Side-chain swaps in a minibinder against a MIP18 family-like protein

The surface that the binder covers is built from loops and parts of helices, with hydrophobic side chains lying among glutamates and accessible backbone groups. It belongs to a MIP18 family-like domain-containing protein from the Bacteroidota/Chlorobiota group, and the sequence used may represent a single domain.

Target sequence: MERDFLRDGREADDLSELEDGMVQVMRTIYDPEIPVPIWDLGLIYGWTIEDAPEADGKDVTVKMTLTAPNCPAAETLPAEVEQGVNALEGVAHAKIDLVFVPSYSMEMLSDEARLTLGFM

Starting sequence of the 84-residue helical minibinder: DEDEELIIEILKLLKDALNGGREKSRKLFRLLVRIYIRNGFDDEFVKKVEKYVRKEYGKESEKLERFLRFYFRMAKLYVEEESR

This is the structural model for those sequences.
């Protein structure tokens, strides 16, 4: 299973139970300096979920970015996401694919985040 | 000193914006957009703002500086996208 939130949007209607759990984790994780969850900040570009070949459960790869390429959060946010997803029931292994293409922009923000940050 | 007045206004808004104040966040963003349109964010201005933040907030300043840098980036992107 693959999700591309840049192309298809972040609709919740058809998320699996595992995917709902992943979103809940991402709603609890904050950039160190920005007072909104990384989910609403738009840092999660997508993911892949596959059956683990050597264990019960799923192998999850989360594609994510940072608000800037040289952000100090580069050492902490991917680890927090990895740990949070890896702790979910049914996940065998989680890893992060940190990407910078496309570049982070204001278009990635949810409407709620835009209101909270004063961009609207 | 016009720069000093702008920097003082940024400082007044900054801590409340970090704490989730929507009105103060909007005022901060709009101020930064106006500054960018007039003069951009040259390195000397940014370093001067950061120096004032360090002086005013001491140990808290690192978080406030990172938050402010995010707003500088967003204001710049906003203006550049509107000028296309």
């Amino acid at each position: 299973m693959e999700r591309d939130f840049l192309r298809d949007g972040r609709e919740a209607d058809d998320l699996s139970e595992l995917e709902d759990g992943m979103v809940q984790v991402m709603r609890t994780i904050y950039d160190p300096e920005i007072p909104v969850p990384i989910w609403d900040l738009g840092l999660i570009y997508g993911w892949t979920i596959e059956d683990a070949p050597e264990a019960d459960g799923k192998d999850v790869t989360v594609k994510m970015t940072l608000t800037a390429p040289n952000c100090p959060a580069a050492e902490t946010l991917p680890a927090e996401v990895e740990q949070g997803v890896n702790a979910l029931e049914g996940v065998a292994h989680a890893k992060i694919d940190l990407v910078f293409v496309p570049s982070y922009s204001m278009e990635m923000l949810s409407d709620e985040a835009r209101l909270t940050l004063g961009f609207m | 000193d016009e720069d000093e007045e702008l920097i003082i206004e940024i400082l007044k808004l900054l801590k409340d914006a970090l704490n989730g104040g929507r009105e103060k966040s909007r005022k901060l963003f709009r101020l930064l957009v106006r500054i960018y349109i007039r003069n951009g964010f040259d390195d000397e201005f940014v370093k001067k703002v950061e120096k004032y933040v360090r002086k005013e907030y001491g140990k808290e300043s690192e978080k406030l500086e990172r938050f402010l840098r995010f707003y500088f980036r967003m204001a710049k992107l906003y203006v550049e996208e509107e000028s296309r």

All structures and binding outcomes described here are computed predictions, not measurements. The starting binder uses its second and fourth helices to meet the target around Glu33 to Pro35, Thr67 to Pro72, and Tyr104 to Phe119. Each design applies one or two swaps to the best binder so far, called the incumbent, and swaps are carried forward only when their design replaces it.

1. F70M replaces a phenylalanine in helix 4 that rests against target residues Ile34, Thr67, Leu117 and Phe119. For this variant, the predicted affinity declines sharply. The binder can no longer be placed on the target with confidence. Methionine is also hydrophobic, so the site probably needs the breadth and rigidity of the ring, which spans three separate stretches of the target chain.

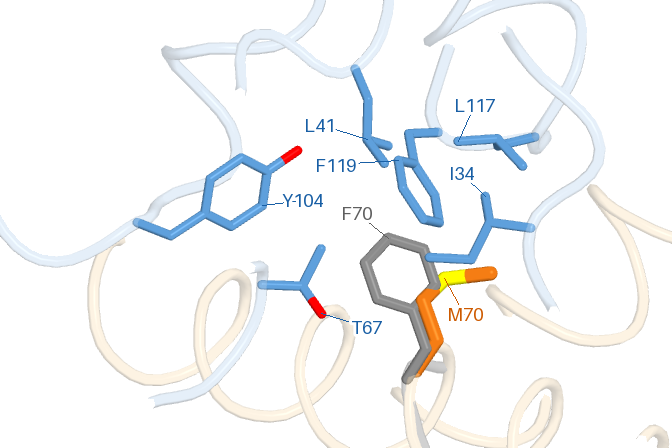
F70M laid onto the earlier design's pose, with the old side chain in gray, the new one in orange, and target residues including Ile34, Thr67, Leu117 and Phe119 in blue. In every panel, a dashed line is a polar contact in that particular model; the text counts only contacts that most of the models share.

2. R30M changes a helix 2 arginine that has no consistent contact with the target. The computed result is approximate parity with the incumbent, which is retained. Met30 likewise finds no partner, which may explain the tolerance. Elsewhere, binder Arg26 and Phe29 reach target Gly118 and binder Lys63 leaves target Glu33, with little apparent net effect.

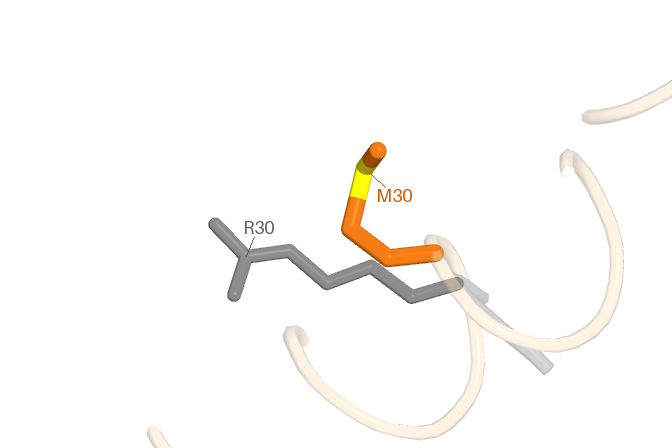
The R30M swap, with no target residue near enough to be drawn.

3. S25R/F70N alters Ser25 in helix 2, which lies against target Leu117, together with the Phe70 ring that touches the same leucine and target Ile34, Thr67 and Phe119. If tested, this design is expected to come out behind the incumbent. No reliable binding arrangement emerges. Arginine may crowd the leucine, and polar asparagine seems ill suited to a hydrophobic site, but the two effects cannot be separated.

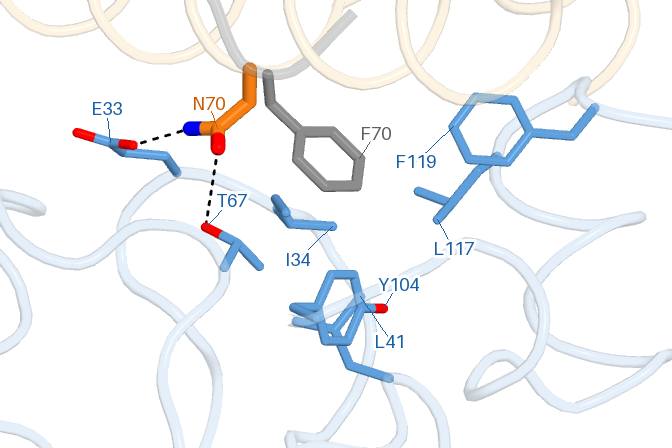
F70N with target residues including Ile34, Thr67, Leu117 and Phe119.

4. F29M/R66L replaces Phe29 in helix 2, which covers target Met106 and Phe119, and Arg66 in helix 4, which lies along target Glu33 and Pro72 and forms a salt bridge with the glutamate. The pair is predicted to be strongly detrimental. The complex is too uncertain for new contacts to be assigned. Loss of the aromatic surface, the charge pair or both could be responsible.

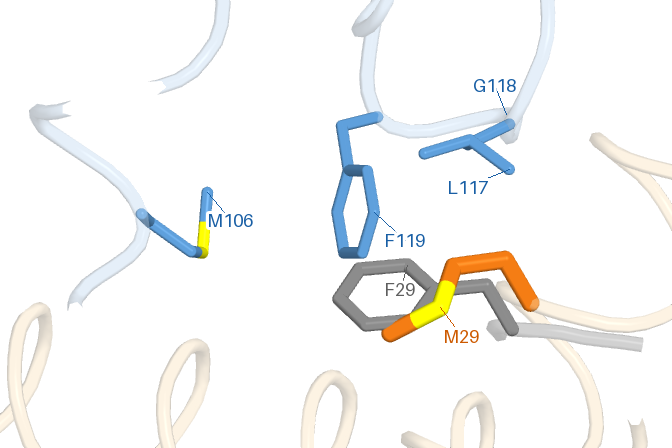
F29M with target Met106, Leu117, Gly118 and Phe119.

5. L18Q/S25A changes Leu18 in helix 1, which only grazes target Glu33 and Pro35, and Ser25, which sits against target Leu117. The prediction flags a large affinity gain, and this design becomes the incumbent. Gln18 forms a hydrogen bond to the backbone of Glu33, while Ala25 keeps the leucine contact. Binder Phe29 also reaches target Gly118, and binder Phe67 reaches target Ile34. Either swap could contribute, since an amide can pair with backbone as leucine cannot, and a methyl group suits a nonpolar neighbor better than a hydroxyl does.

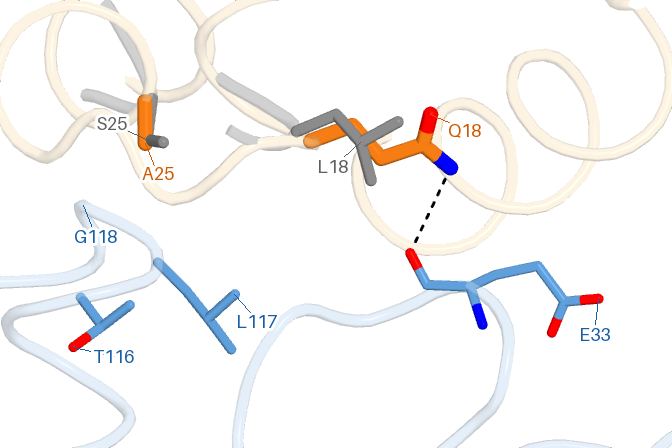
L18Q/S25A with target Glu33, Thr116, Leu117 and Gly118.

6. R26K/F29Y makes two swaps in helix 2, where Arg26 touches target Gly118 and Phe29 covers target Met106, Gly118 and Phe119. The modelled affinity declines. Lys26 preserves its contact, whereas Tyr29 keeps Met106 and Phe119 but loses Gly118. The added hydroxyl may sit poorly on this nonpolar patch, although the lysine could share the cost.

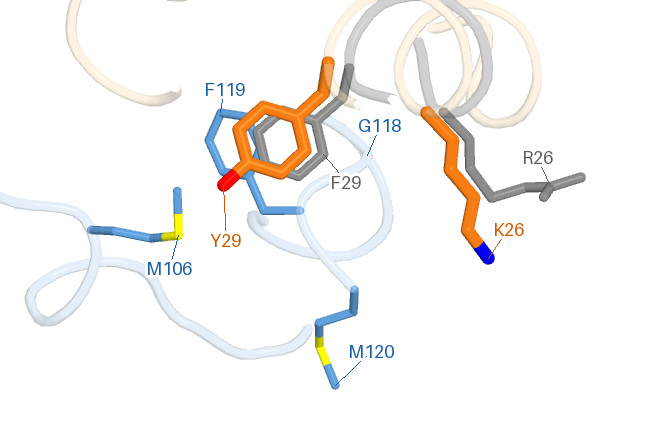
R26K/F29Y with target Met106, Gly118, Phe119 and Met120.

7. R22L/E81D replaces Arg22 in helix 2, which forms a salt bridge with target Glu112, lies across target Leu115 and Thr116, and hydrogen-bonds to that threonine. It also shortens Glu81 in helix 4, close to the like charge of target Glu107. The result for predicted binding is a large loss relative to the incumbent. Leu22 merely brushes the target, and Asp81 remains near Glu107. The binder's Gln18 hydrogen bond and Ala25 contact disappear, as does the contact of Phe29 with target Gly118. The design appears to give up a polar anchor without relieving the repulsion.

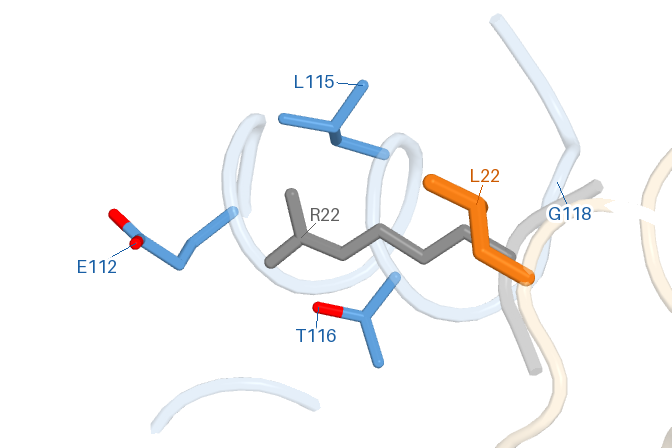
R22L with target Glu112, Leu115, Thr116 and Gly118.

8. F70N, now made alone, exchanges the ring lying among target Ile34, Thr67, Leu117 and Phe119 for a small amide. This design is expected to fall far behind the incumbent. It has no dependable placement on the target. Here the effect belongs to position 70 alone, probably because asparagine supplies neither the bulk nor the nonpolar surface of phenylalanine.

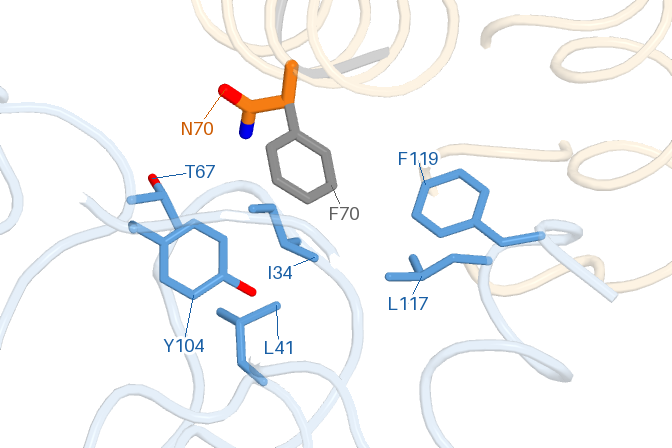
F70N laid onto the earlier design's pose, with target residues including Ile34, Leu41, Thr67 and Phe119.

9. Q18N/R73A changes two residues that hydrogen-bond to the target backbone, Gln18 at Glu33 and, from helix 4, Arg73 at Thr67. The computed verdict is detrimental. Asn18 keeps its bond, but Ala73 makes no lasting contact, and binder Phe29 loses target Met106. The missing arginine bond is the more evident explanation, though an effect of the shorter amide is not excluded.

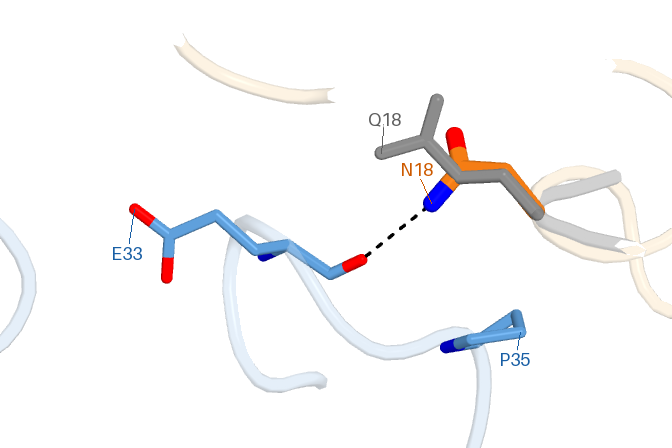
Q18N with target Glu33 and Pro35.

10. F70V/R73Y alters successive turns of helix 4, where Phe70 meets target Ile34, Thr67, Leu117 and Phe119, and Arg73 bonds to the backbone of that threonine. The prediction points to a large affinity loss. How the binder would sit is left unresolved. Valine is probably too short to fill the space left by the ring, and tyrosine may not reproduce the hydrogen bond of a flexible arginine.

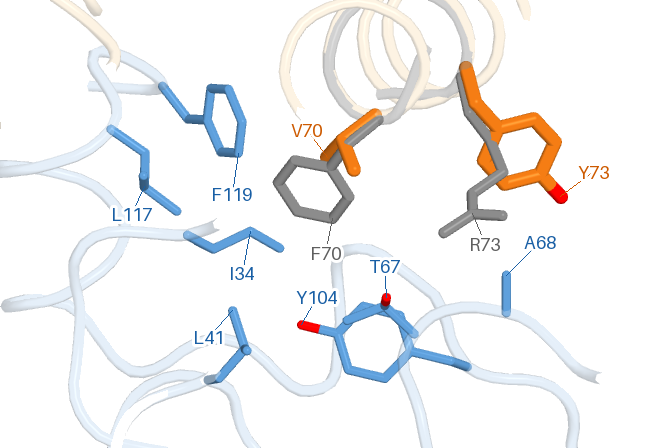
F70V/R73Y laid onto the earlier design's pose, with target residues including Ile34, Thr67, Ala68 and Phe119.

11. A17L/R22F enlarges Ala17 in helix 1, which lightly touches target Pro35, and replaces the arginine that engages target Glu112, Leu115 and Thr116. Predicted affinity declines steeply. Leu17 has no stable contact, and Phe22 only skims Thr116. Binder Arg26 gains a hydrogen bond to the backbone of target Met120, and Arg73 a salt bridge to target Glu33, but binder Gln18 and Lys63 lose that glutamate. As with leucine, a hydrophobic side chain at position 22 seems unable to stand in for the arginine's polar interactions.

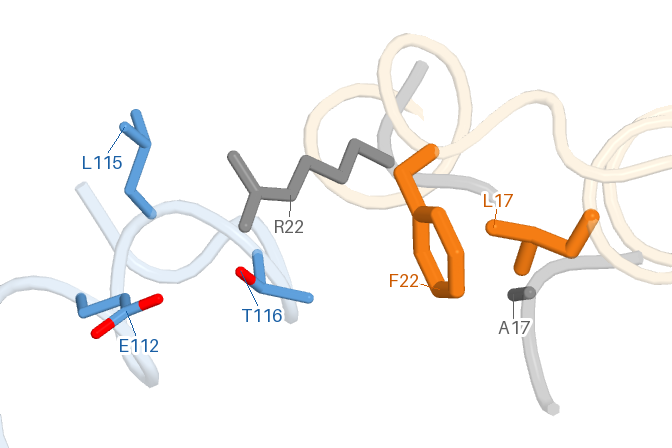
A17L/R22F with target Glu112, Leu115 and Thr116.

12. F29W/Y78K changes Phe29, which covers target Met106, Gly118 and Phe119, and Tyr78 in helix 4, which also leans on Met106. The result for modelled binding is a gain over the incumbent, and both swaps are carried forward. Trp29 keeps the same partners, while Lys78 has no persistent contact. The larger indole may cover the patch more fully, but the contacts alone do not explain the gain, and neither swap is tested separately.

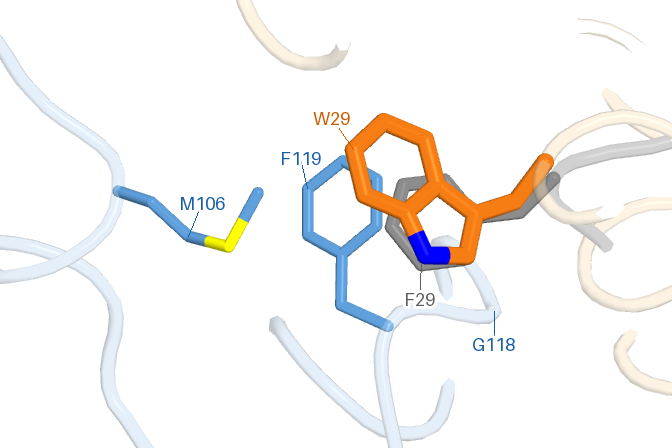
F29W with target Met106, Gly118 and Phe119.

13. A17W/R22S replaces Ala17, at the edge of target Pro35, and Arg22, the partner of target Glu112, Leu115 and Thr116. If tested, the design is predicted to finish far behind the incumbent. Trp17 does settle against Pro35, and binder Arg26 and Phe67 add contacts with target Gly118 and Leu117, respectively. However, Ser22 scarcely reaches the target, and binder Gln18 loses its hydrogen bond. The added packing apparently cannot make up for the missing arginine, and the bulky tryptophan might itself disturb neighboring Gln18.

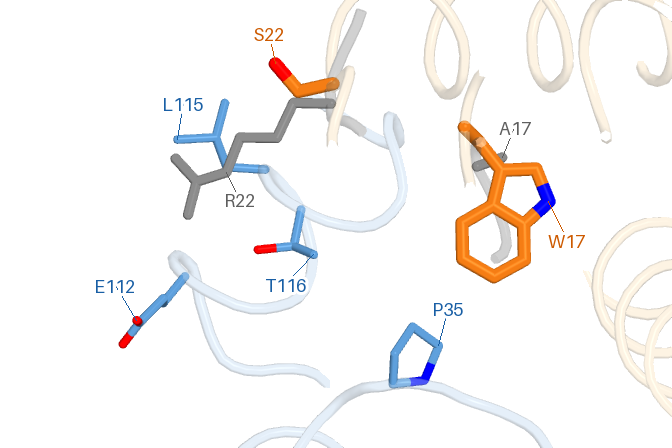
A17W/R22S with target Pro35, Glu112, Leu115 and Thr116.

14. L77E places a glutamate in helix 4, where leucine makes only glancing contact with target Tyr104 and Ser105. The swap is computed to be beneficial and joins the incumbent. Glu77 lies against target Ser105 and Met106 and hydrogen-bonds to the methionine's backbone. Binder Phe70 trades target Leu117 for Tyr104, which binder Met74 releases. A carboxylate can accept a hydrogen bond from a backbone amide, and this probably turns a marginal position into a useful one.

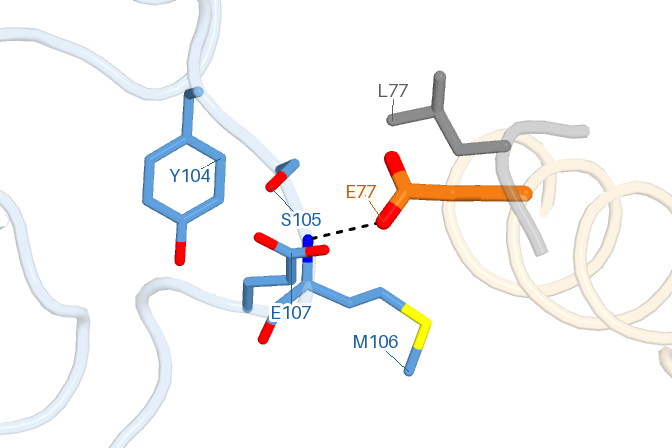
L77E with target Tyr104, Ser105, Met106 and Glu107.

15. A25G/K78L changes Ala25, which rests on target Leu117, and Lys78, which now just reaches target Met106. The prediction signals a large loss of affinity. Gly25 is left in faint contact with target Leu117 and Gly118, Leu78 still only grazes Met106, and binder Glu77 no longer packs against that methionine. Glycine removes a contacting methyl group and tends to destabilize helices, making it a plausible cause, although Leu78 may contribute.

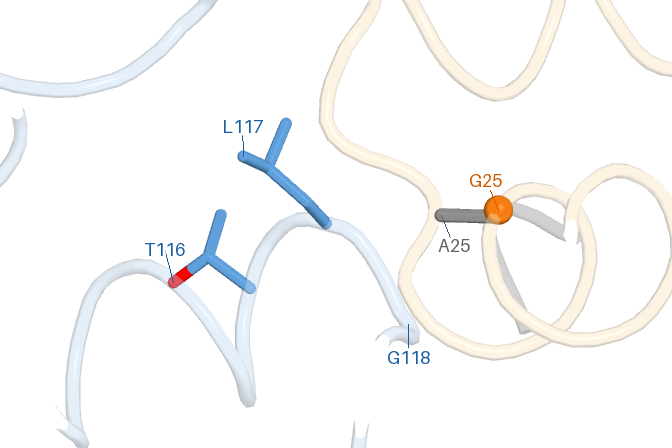
A25G with target Thr116, Leu117 and Gly118.

16. Q18S/F70Y shortens the glutamine bonded to the backbone of target Glu33 and adds a hydroxyl to the ring that meets target Ile34, Thr67, Tyr104 and Phe119. The computed affinity declines greatly. Ser18 has no regular contact, and Tyr70 retains only Ile34. Binder Arg26, Phe67 and Glu77 also lose their respective contacts with target Met120, Ile34 and Ser105. Serine is probably too short to reach the backbone, and the hydrophobic site may not accommodate a hydroxyl without displacing the binder.

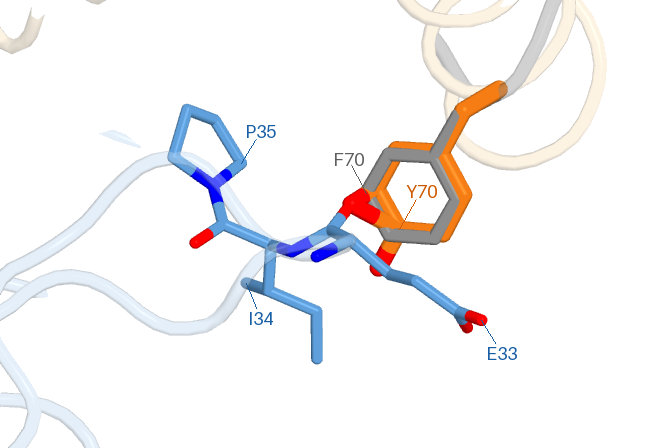
F70Y, with the old binder laid onto the new pose, beside target Glu33, Ile34 and Pro35.

17. R22N/Y71F replaces the arginine on target Glu112, Leu115 and Thr116, along with Tyr71 in helix 4, which contacts target Leu117 and Phe119 and hydrogen-bonds to the Leu117 backbone. The predicted result is a loss relative to the incumbent. Asn22 makes no sustained contact, while Phe71 keeps the packing but lacks the hydroxyl for the bond. Among other shifts, binder Ala25 leaves Leu117, and the backbone of binder Gly21 bonds to that of Thr116. The polar interactions lost at the two swapped positions presumably outweigh this new bond.

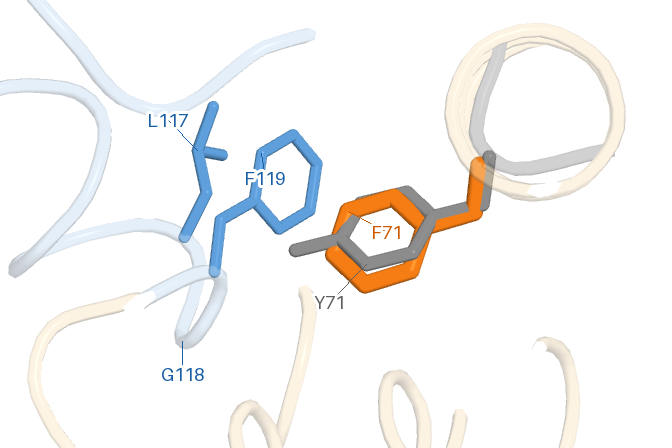
Y71F with target Leu117, Gly118 and Phe119.

18. R73S/E77H changes Arg73, bonded to the backbone of target Thr67, and Glu77, which touches target Ser105 and Met106 and bonds to the latter's backbone. This design is expected to trail the incumbent. Ser73 has no consistent partner and His77 hardly meets Met106, although binder Phe70 regains target Leu117. Both backbone hydrogen bonds are gone, which likely accounts for the decline, but the share of each is unknown.

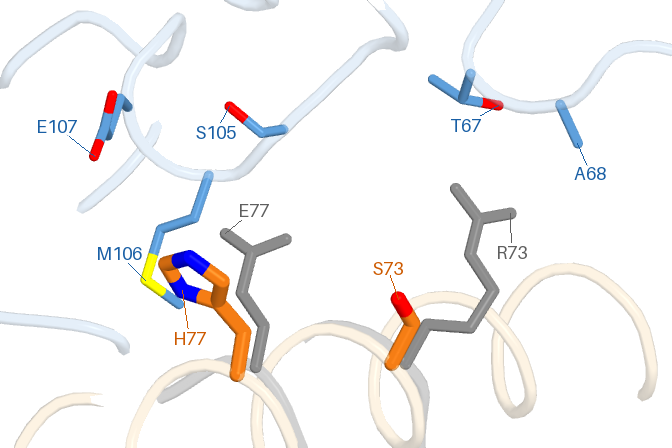
R73S/E77H with target Thr67, Ala68, Ser105, Met106 and Glu107.

The best design overall is design 14, which carries L18Q/S25A/F29W/L77E/Y78K. Its interface is modelled with confidence, and it is predicted to bind far better than the starting design.

Final sequence: DEDEELIIEILKLLKDAQNGGREKARKLWRLLVRIYIRNGFDDEFVKKVEKYVRKEYGKESEKLERFLRFYFRMAKEKVEEESR

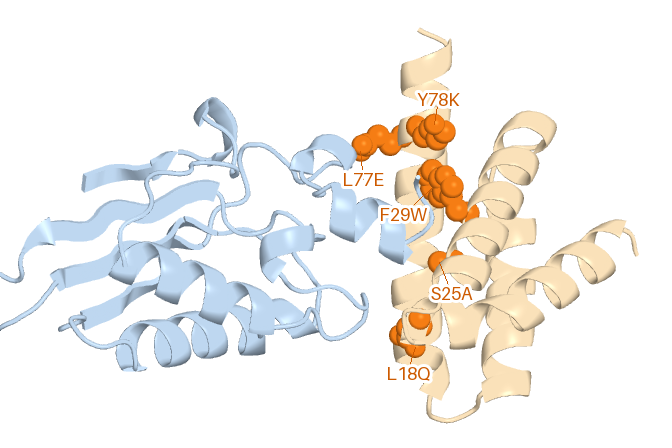
The whole final complex, with the target in pale blue, the binder in pale orange, and the side chains that differ from the start as orange spheres.

The predictions favor a binder with a closely fitted hydrophobic center. The clearest preference is for phenylalanine at position 70, against target Ile34, Thr67, Tyr104 and Phe119. Methionine and asparagine are each very costly there on their own, as are valine and tyrosine in paired swaps. Binder Phe67, Tyr71 and Met74 complete this surface, though Phe67 and Met74 are never varied. On helix 2, the favored designs place alanine at position 25 against target Leu117 and tryptophan at position 29 over target Met106, Gly118 and Phe119.

Around that center, the predictions favor polar side chains long enough to reach specific partners. Arg22 pairs with target Glu112 and Thr116, and every design that replaces it fares worse, although each also carries a second swap. Binder Gln18, Tyr71, Arg73 and Glu77 hydrogen-bond to the target backbone at Glu33, Leu117, Thr67 and Met106, respectively, with only the benefit of Glu77 shown in isolation. Position 30 tolerates methionine, and position 78 need not be aromatic when Trp29 is present. On this computed evidence, the changes to avoid are a smaller, more flexible or more polar residue at position 70, probably glycine or arginine at position 25, and any trade of Arg22 or the backbone-bonding side chains for short or purely hydrophobic ones.